Mutations in a minibinder against a YjbQ family protein

The target is a YjbQ family protein with the sequence: MKLFSGTFGVRTEAHIELVNVTPDVSRLVVKSGVREGIALVYSPHTTTALIINENESRLLSDLKGAIKDLVPWNKAYEHNLIDDNAPSHVVGAFLGGSVGLPIARGKIELGTWQSIFLVELDGPRSREIEVKIVGE

The starting minibinder has the sequence: NDEMRRLEEKEELIELFLRGGRRMLRRLRRNGGSERAIRTVERTIRLLEEALREVRRKKAENQ

A model of the two together, with the target as the first chain:
Amino acid sequence: MKLFSGTFGVRTEAHIELVNVTPDVSRLVVKSGVREGIALVYSPHTTTALIINENESRLLSDLKGAIKDLVPWNKAYEHNLIDDNAPSHVVGAFLGGSVGLPIARGKIELGTWQSIFLVELDGPRSREIEVKIVGE
Amino acid sequence: NDEMRRLEEKEELIELFLRGGRRMLRRLRRNGGSERAIRTVERTIRLLEEALREVRRKKAENQ
Repeated sequence: MKLFSGTFGVRTEAHIELVNVTPDVSRLVVKSGVREGIALVYSPHTTTALIINENESRLLSDLKGAIKDLVPWNKAYEHNLIDDNAPSHVVGAFLGGSVGLPIARGKIELGTWQSIFLVELDGPRSREIEVKIVGE
Repeated sequence: NDEMRRLEEKEELIELFLRGGRRMLRRLRRNGGSERAIRTVERTIRLLEEALREVRRKKAENQ
């Protein structure tokens, strides 16, 4: 049984942004040499999230709009007394900071319409994403 | 010492994979995931459970 850990960087360019990180995760799965197993993708950044969804431009625009509507960004939040990013933490908590994927035949098992997105909620920032892999 | 620390780190990593793998298996079963994906995750969980027992045994021997 093989255990592998790797990271990749993402430079986000907007306050709220969805970045397709499927190629980065796939590259680390290939590098791991694992053919059958699982991959866990984690963001250690509490103002980001990880989701699986369709890579289609109109849908991504709709998702960005929905993220802005999930919490009122201009509401008085107690966390904003020390940082100006309380809504970013709240949305990140709702969406979640990790995704898991099966590995078969040396590849991530994704549905035809699925991609892995890093959701930036407090950008622009440099983000480092962790991938942990186990298998045969 | 270094051996105990390495065993603890390995145990934590295996536990992380077990939590993620079990969650993934539930999602695959609910959403009609492929039989191959389900079998792969099930096998990986079994291997992790075996590895966890071995790590815990080694920790007990070093106490």

All structures and binding outcomes described here come from computational prediction, and none has been measured.

The first design combines L16I and L48I and is predicted to weaken binding. On the binder's first helix, Leu16 lies against target Tyr42 and Lys132, whereas isoleucine only grazes Leu40. On the second helix, Ile48 keeps target Val134 but loses Met1. Although binder Thr44 gains contact with Val134, branching nearer the backbone appears to cost reach at the mutated sites. The starting design remains the running best.

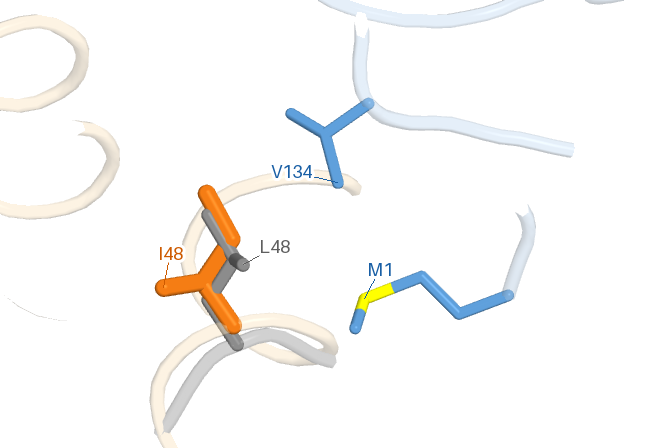
L48I beside target Met1 and Val134, with the old side chain gray, the new one orange and target residues blue. Only one of the repeated predictions is pictured each time, with dashes for its possible hydrogen bonds; the discussion ignores those that don't recur across predictions.

F17G with L47I scores far below the starting design. Binder Phe17 covers a largely nonpolar patch formed by target Leu3, Ile38, Leu40, Lys132, Ile133 and Val134, while Leu47 meets target Glu136. The variant cannot be placed reliably. Removing the ring is a plausible cause, but the two mutations are not separated.

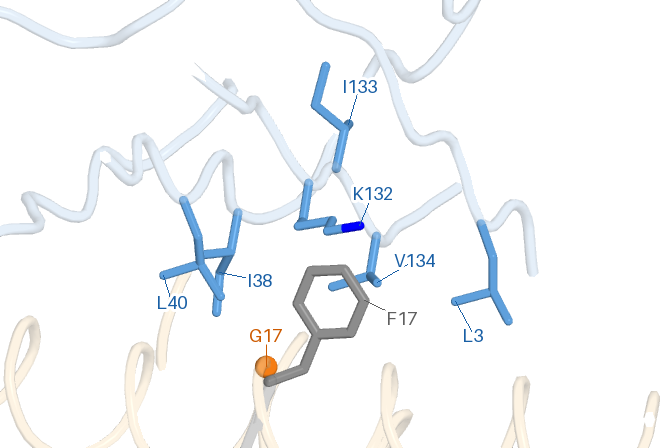
F17G with target Leu3, Ile38, Leu40, Lys132, Ile133 and Val134.

Pairing F17L with L48Q is predicted to impair binding severely. The mutations shrink the side chain on that same patch and put a polar amide where binder Leu48 meets target Met1 and Val134. Either could loosen nonpolar packing, and no dependable complex emerges to distinguish them.

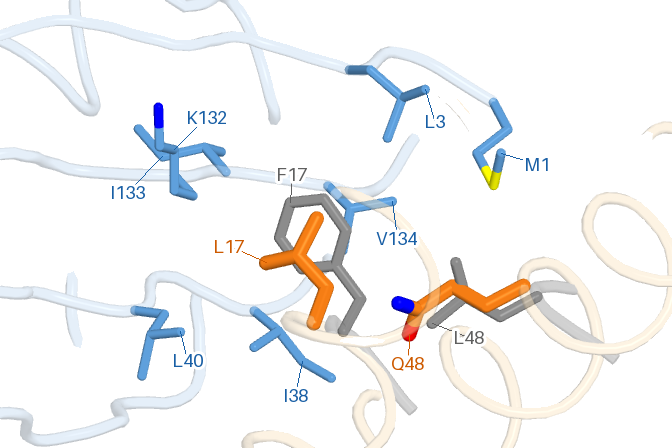
F17L and L48Q among target residues including Met1, Leu3, Leu40 and Val134.

With M24Q alone, the modelled interaction gets much weaker. Met24, on the binder's first helix, rests on target Ile38, Gly100, Leu101 and Pro102, and its replacement leaves the binding mode uncertain. Glutamine is similar in length, suggesting that the difficulty is burying a polar group against these nonpolar strand residues.

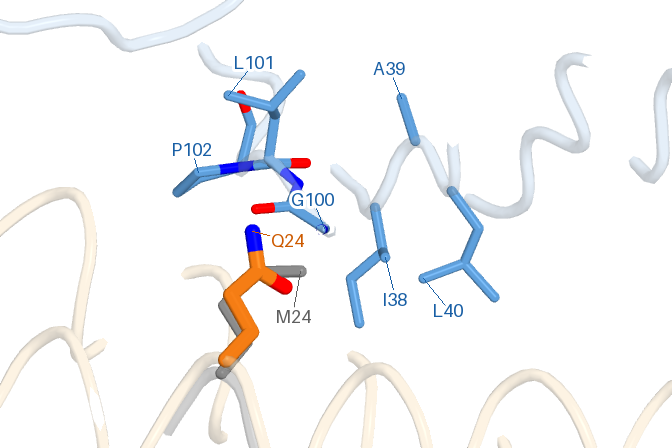
M24Q with target Ile38 to Leu40 and Gly100 to Pro102.

R36A and L47I together leave predicted binding about the same. Binder Arg36 gives up a salt bridge to target Glu36, but also its proximity to the like-charged Arg105, and alanine only brushes Ala104. Binder Ile47 keeps target Glu136 and adds Met1, while Thr40 gains hydrogen bonds to the target backbone. Gains and losses may cancel, and neither mutation is kept.

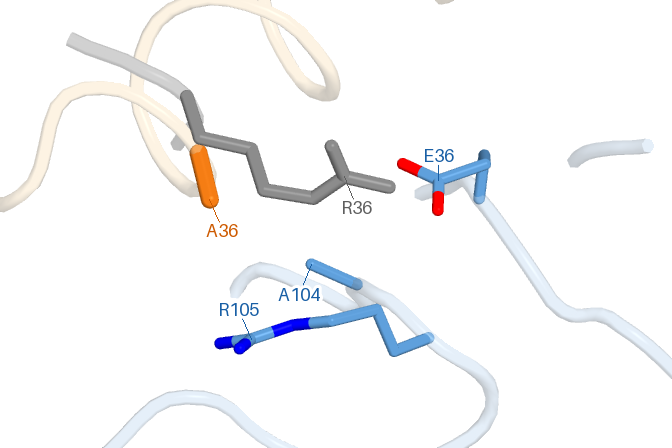
R36A near target Glu36, Ala104 and Arg105.

The combination of L16F and A37N is predicted to strengthen binding. Binder Phe16 keeps target Lys132 and exchanges Tyr42 for Leu40. On the second helix, Asn37 retains alanine's contact with target Pro102 and also reaches Glu109. Elsewhere, binder Thr44 gains target Val134, and Thr40 loses its hydrogen bond to target Glu36. Either larger side chain may fill the interface better, and both pass into the new running best.

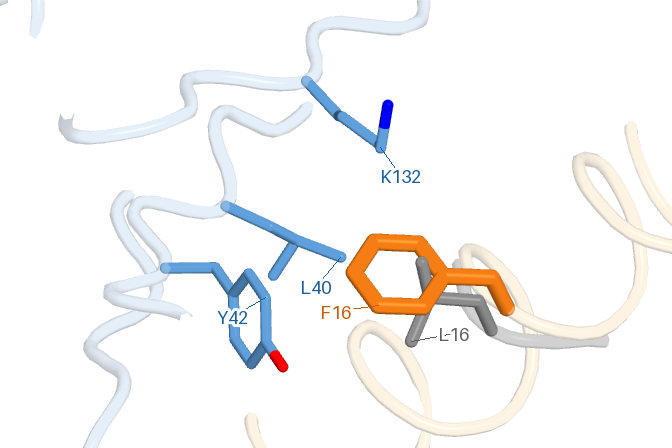
L16F beside target Leu40, Tyr42 and Lys132.

A design carrying F16L, R27Q and L48F scores far below the running best. It removes the new ring from target Leu40 and Lys132, replaces an arginine that skims target Gly100, and adds bulk beside Met1 and Val134. Crowding at binder position 48 is possible, but the complex is too uncertain to assign a cause.

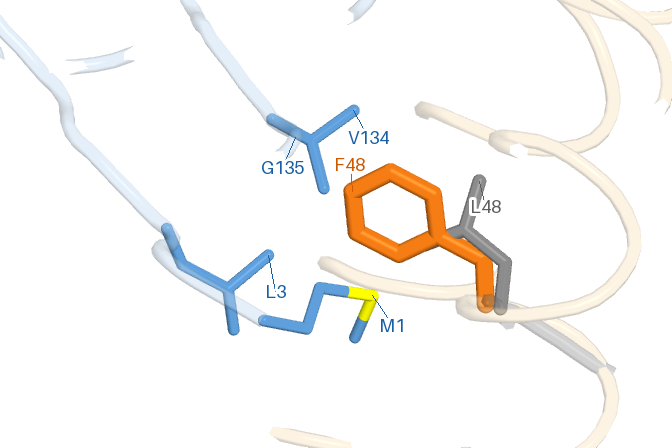
L48F laid onto the earlier design's pose, with target Met1, Leu3, Val134 and Gly135.

R36I on its own is expected to hurt binding. The binder loses its salt bridge to target Glu36, and isoleucine finds no lasting contact in return. Alanine lost that bridge too without a net penalty, albeit alongside L47I, so the contacts do not fully explain this result.

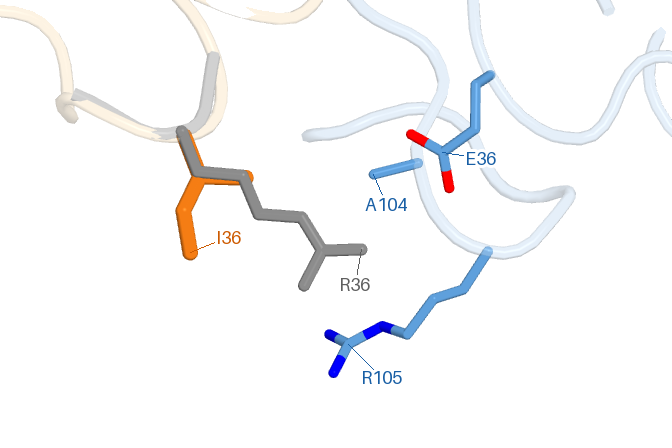
R36I near target Glu36, Ala104 and Arg105.

Introducing N37R, R43H and L48P is predicted to weaken binding greatly. In the running best, binder Asn37 touches target Pro102 and Glu109, Arg43 forms a salt bridge with Glu136, and Leu48 covers Met1 and Val134. The variant has no reliable placement. Histidine is a poor substitute in a salt bridge and proline tends to disrupt helices, so several causes are plausible.

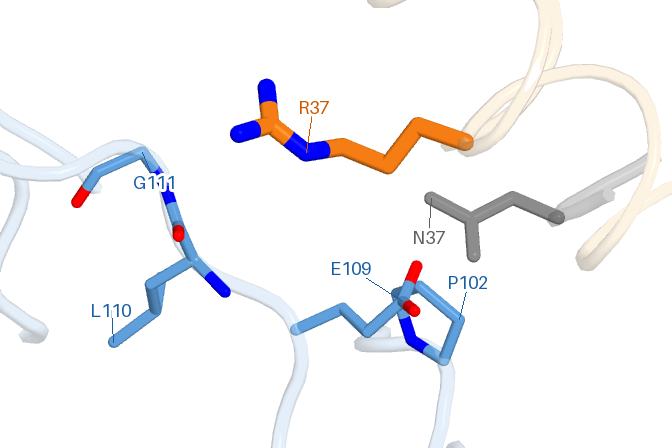
N37R with target Pro102, Glu109, Leu110 and Gly111.

With L28I, N37K and L47K, the modelled interaction gets far weaker. Binder Ile28 sits more firmly on target Pro102, Lys37 keeps Pro102 and Glu109, and Lys47 adds Met1 to its contact with Glu136. Neither lysine forms a salt bridge, and binder Arg36 loses its bridge to target Glu36. These modest changes do not account for so large a decline.

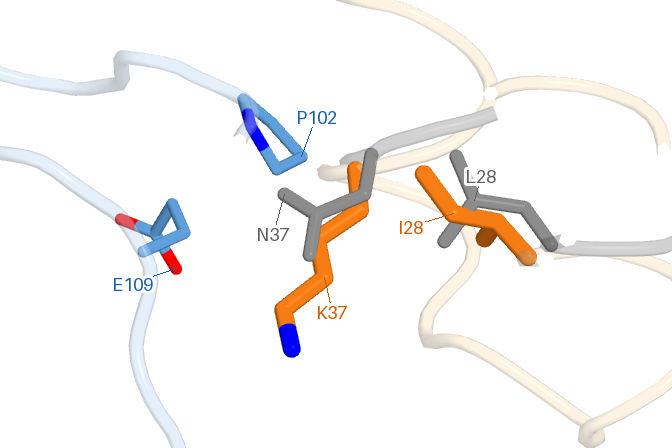
N37K and L28I beside target Pro102 and Glu109.

R27H plus L28V is expected to hurt binding substantially. Binder Arg27 and Leu28 lightly touch target Gly100 and Pro102, respectively, and the shorter replacements hold neither contact. Valine's lower helix propensity might contribute, since the lost contacts alone seem too slight to explain the outcome.

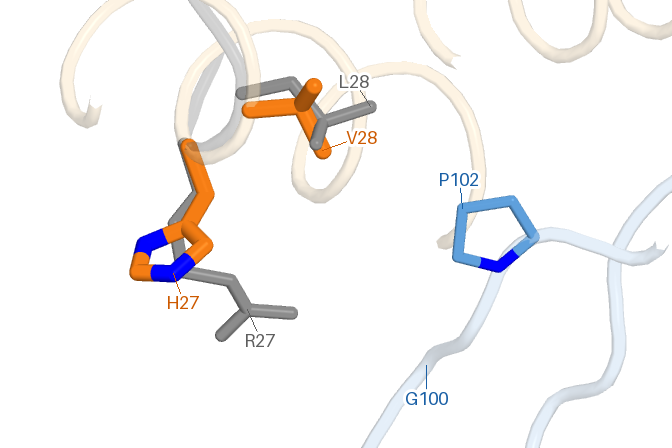
L28V and R27H beside target Gly100 and Pro102.

The single mutation T40I is predicted to improve binding. On the binder's second helix, isoleucine preserves threonine's contacts with target Glu36 and Gly37 and extends to Ala104 in a loop. Thr40 had already lost its hydrogen bond to Glu36, so trading its hydroxyl for more hydrocarbon probably adds packing at little cost. This design becomes the running best.

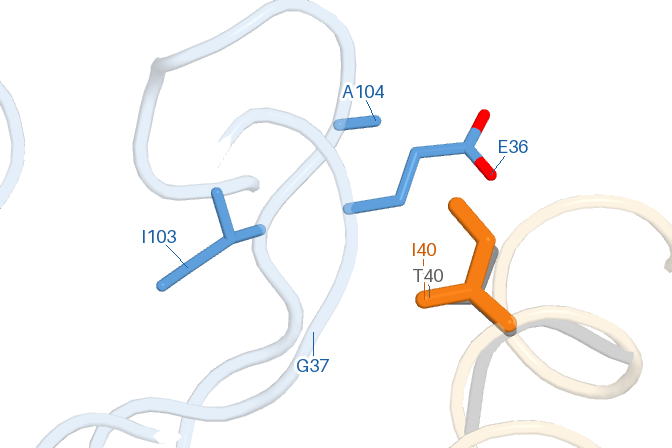
T40I with target Glu36, Gly37, Ile103 and Ala104.

Together, G21L, M24F and R36E score far below the running best. Binder Gly21 lies close to target Ile38, and Met24 already occupies the adjoining surface through Pro102, so enlarging both may hold the helix away. R36E also reverses a charge now paired with target Glu109. Without a trustworthy model of the complex, these explanations remain tentative.

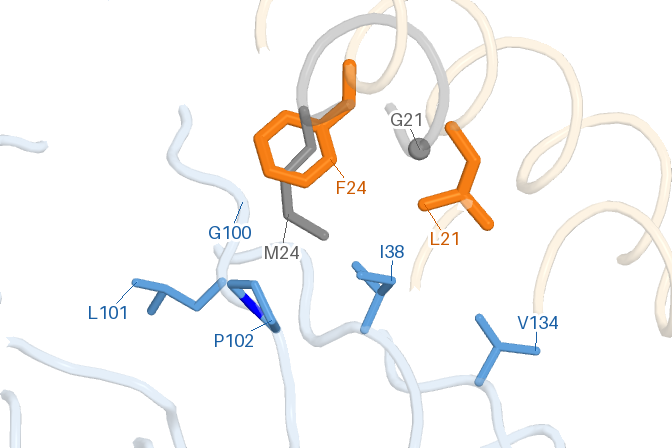
M24F and G21L with target Ile38, Gly100, Leu101, Pro102 and Val134.

The next design, with F17W, R27A and I40R, is predicted to impair binding sharply. Binder Arg27 has no stable contact to lose here, but tryptophan may overfill the site around target Leu3, Leu40 and Val134. Arginine also puts a long, charged chain where Ile40 fits against target Glu36, Gly37 and Ala104. The binder's position is unresolved, as is each mutation's share.

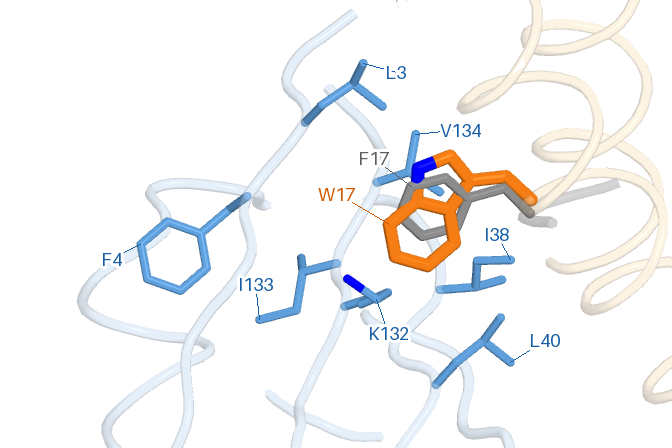
F17W among target residues including Leu3, Leu40, Lys132 and Val134.

R27P, T44S and L48M make the modelled interaction much weaker. Binder Thr44 sits against target Ile38 and Val134, whereas serine only skims Gly37 and Ile38. Binder Met48 loses target Met1, and Leu13 loses target Leu3. Pro27, like the arginine it replaces, makes no persistent contact but may distort the first helix, compounding the thinner packing.

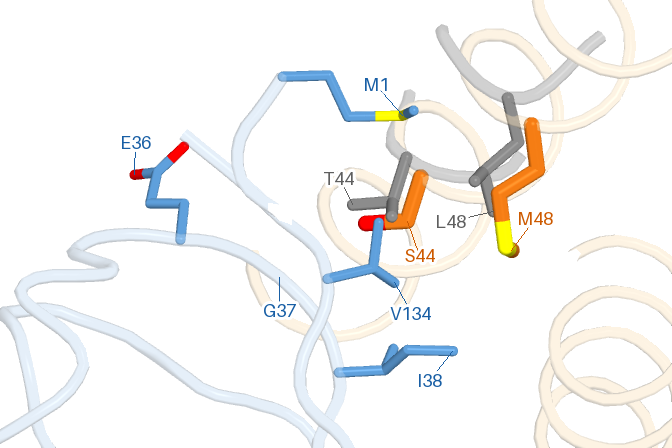
T44S and L48M with target Met1, Glu36, Gly37, Ile38 and Val134.

Combining D2E, L13E and M24V is expected to help binding. Binder position 2 has no steady contact before or after. Glu13 grazes target Leu3 and Ser5, where leucine rested on Leu3 and Lys132. Val24 keeps only target Gly100 from methionine's footprint, while binder Leu28 settles onto Pro102. A smaller nonpolar residue may let the helix seat differently, though the contacts do not clearly explain the gain. All three mutations enter the running best.

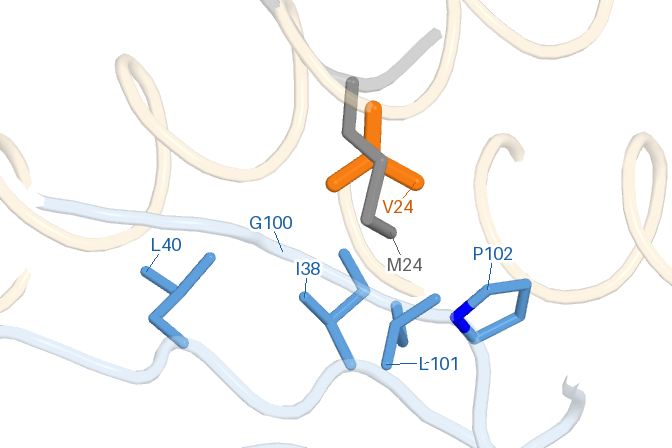
M24V with target Ile38, Leu40, Gly100, Leu101 and Pro102.

F17L, now alone, scores about level with the running best. Leucine retains target Lys132 and Val134 but loses Leu3, Leu40 and Ile133. Perhaps in compensation, binder Glu13 forms a salt bridge with Lys132, and Leu47 reaches target Met1. This casts suspicion on L48Q in the earlier pairing, although that design lacked Glu13. Phe17 stays.

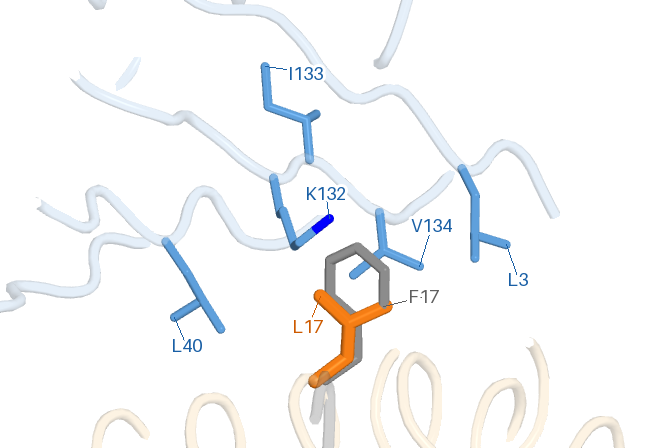
F17L with target Leu3, Leu40, Lys132, Ile133 and Val134.

Predicted binding is essentially unchanged by R36T. Threonine has no lasting contact with the target, so the binder loses both a salt bridge to Glu109 and a possible repulsion from Arg105. The two effects may offset each other, and the running best keeps Arg36.

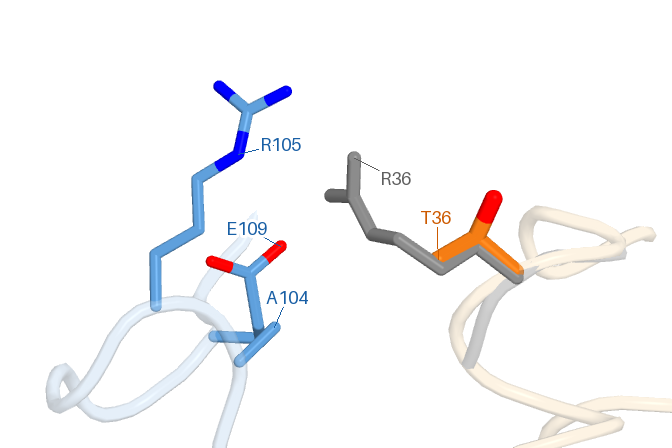
R36T near target Ala104, Arg105 and Glu109.

A design with N37M, V41T and L47H is predicted to weaken binding. Binder Met37 still touches target Pro102 and Glu109 but lacks the hydrogen bond that Asn37 now makes to Glu109. The more polar Thr41 keeps target Ile38 and loses Pro102, while His47 exchanges packing against target Glu136 for a hydrogen bond. The new bond apparently does not repay the combined losses, and the mutations are dropped.

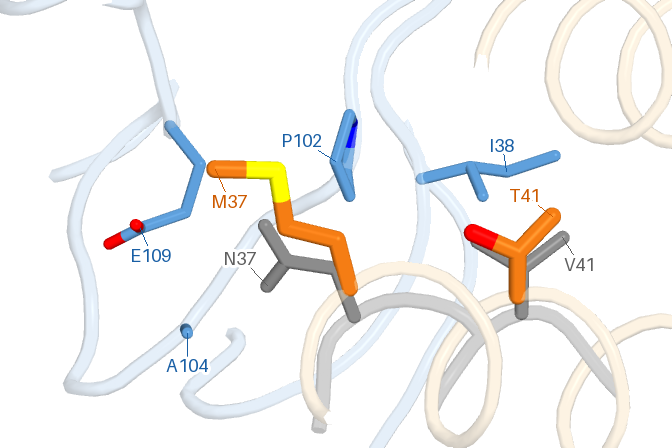
N37M and V41T with target Ile38, Pro102, Ala104 and Glu109.

The best design overall carries D2E, L13E, L16F, M24V, A37N and T40I. It has a confidently modelled interface and is predicted to bind far better than the starting design. Its sequence is: NEEMRRLEEKEEEIEFFLRGGRRVLRRLRRNGGSERNIRIVERTIRLLEEALREVRRKKAENQ

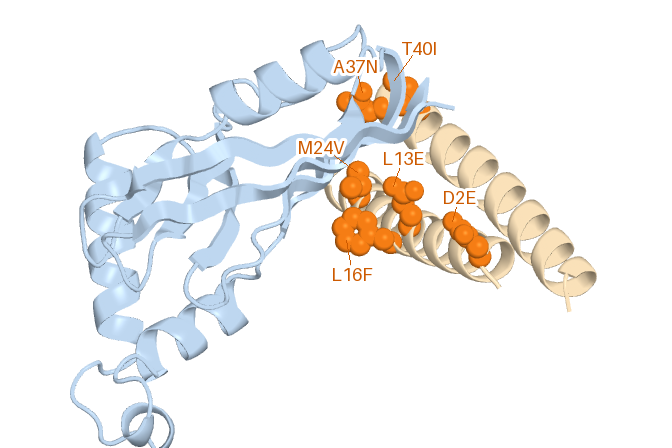
The final complex, with the target pale blue, the binder pale orange and side chains that differ from the start as orange spheres.

Against this target, the predictions favor two helices presenting mostly nonpolar side chains to the strand surface around Ile38, Leu40, Pro102 and Val134. The binder's first helix supplies Phe16 and Phe17, with leucine tolerated at 17 in the final background, followed by Val24 and Leu28. The second supplies Ile40, the only gain isolated by a single mutation, along with Val41, Thr44 and Leu48. Polar partners suit the target's acidic residues, with binder Asn37 hydrogen bonding to Glu109 and Arg43 pairing with Glu136. Binder Arg36 appears dispensable, although isoleucine there is disfavored.

The predictions argue most directly against polar glutamine at binder position 24. With less certainty, because these mutations came in groups, they also disfavor glycine or tryptophan at 17, added bulk at 21 and 24, positive charge at 37 or 40, replacement of Arg27 or Leu48, and proline within either helix.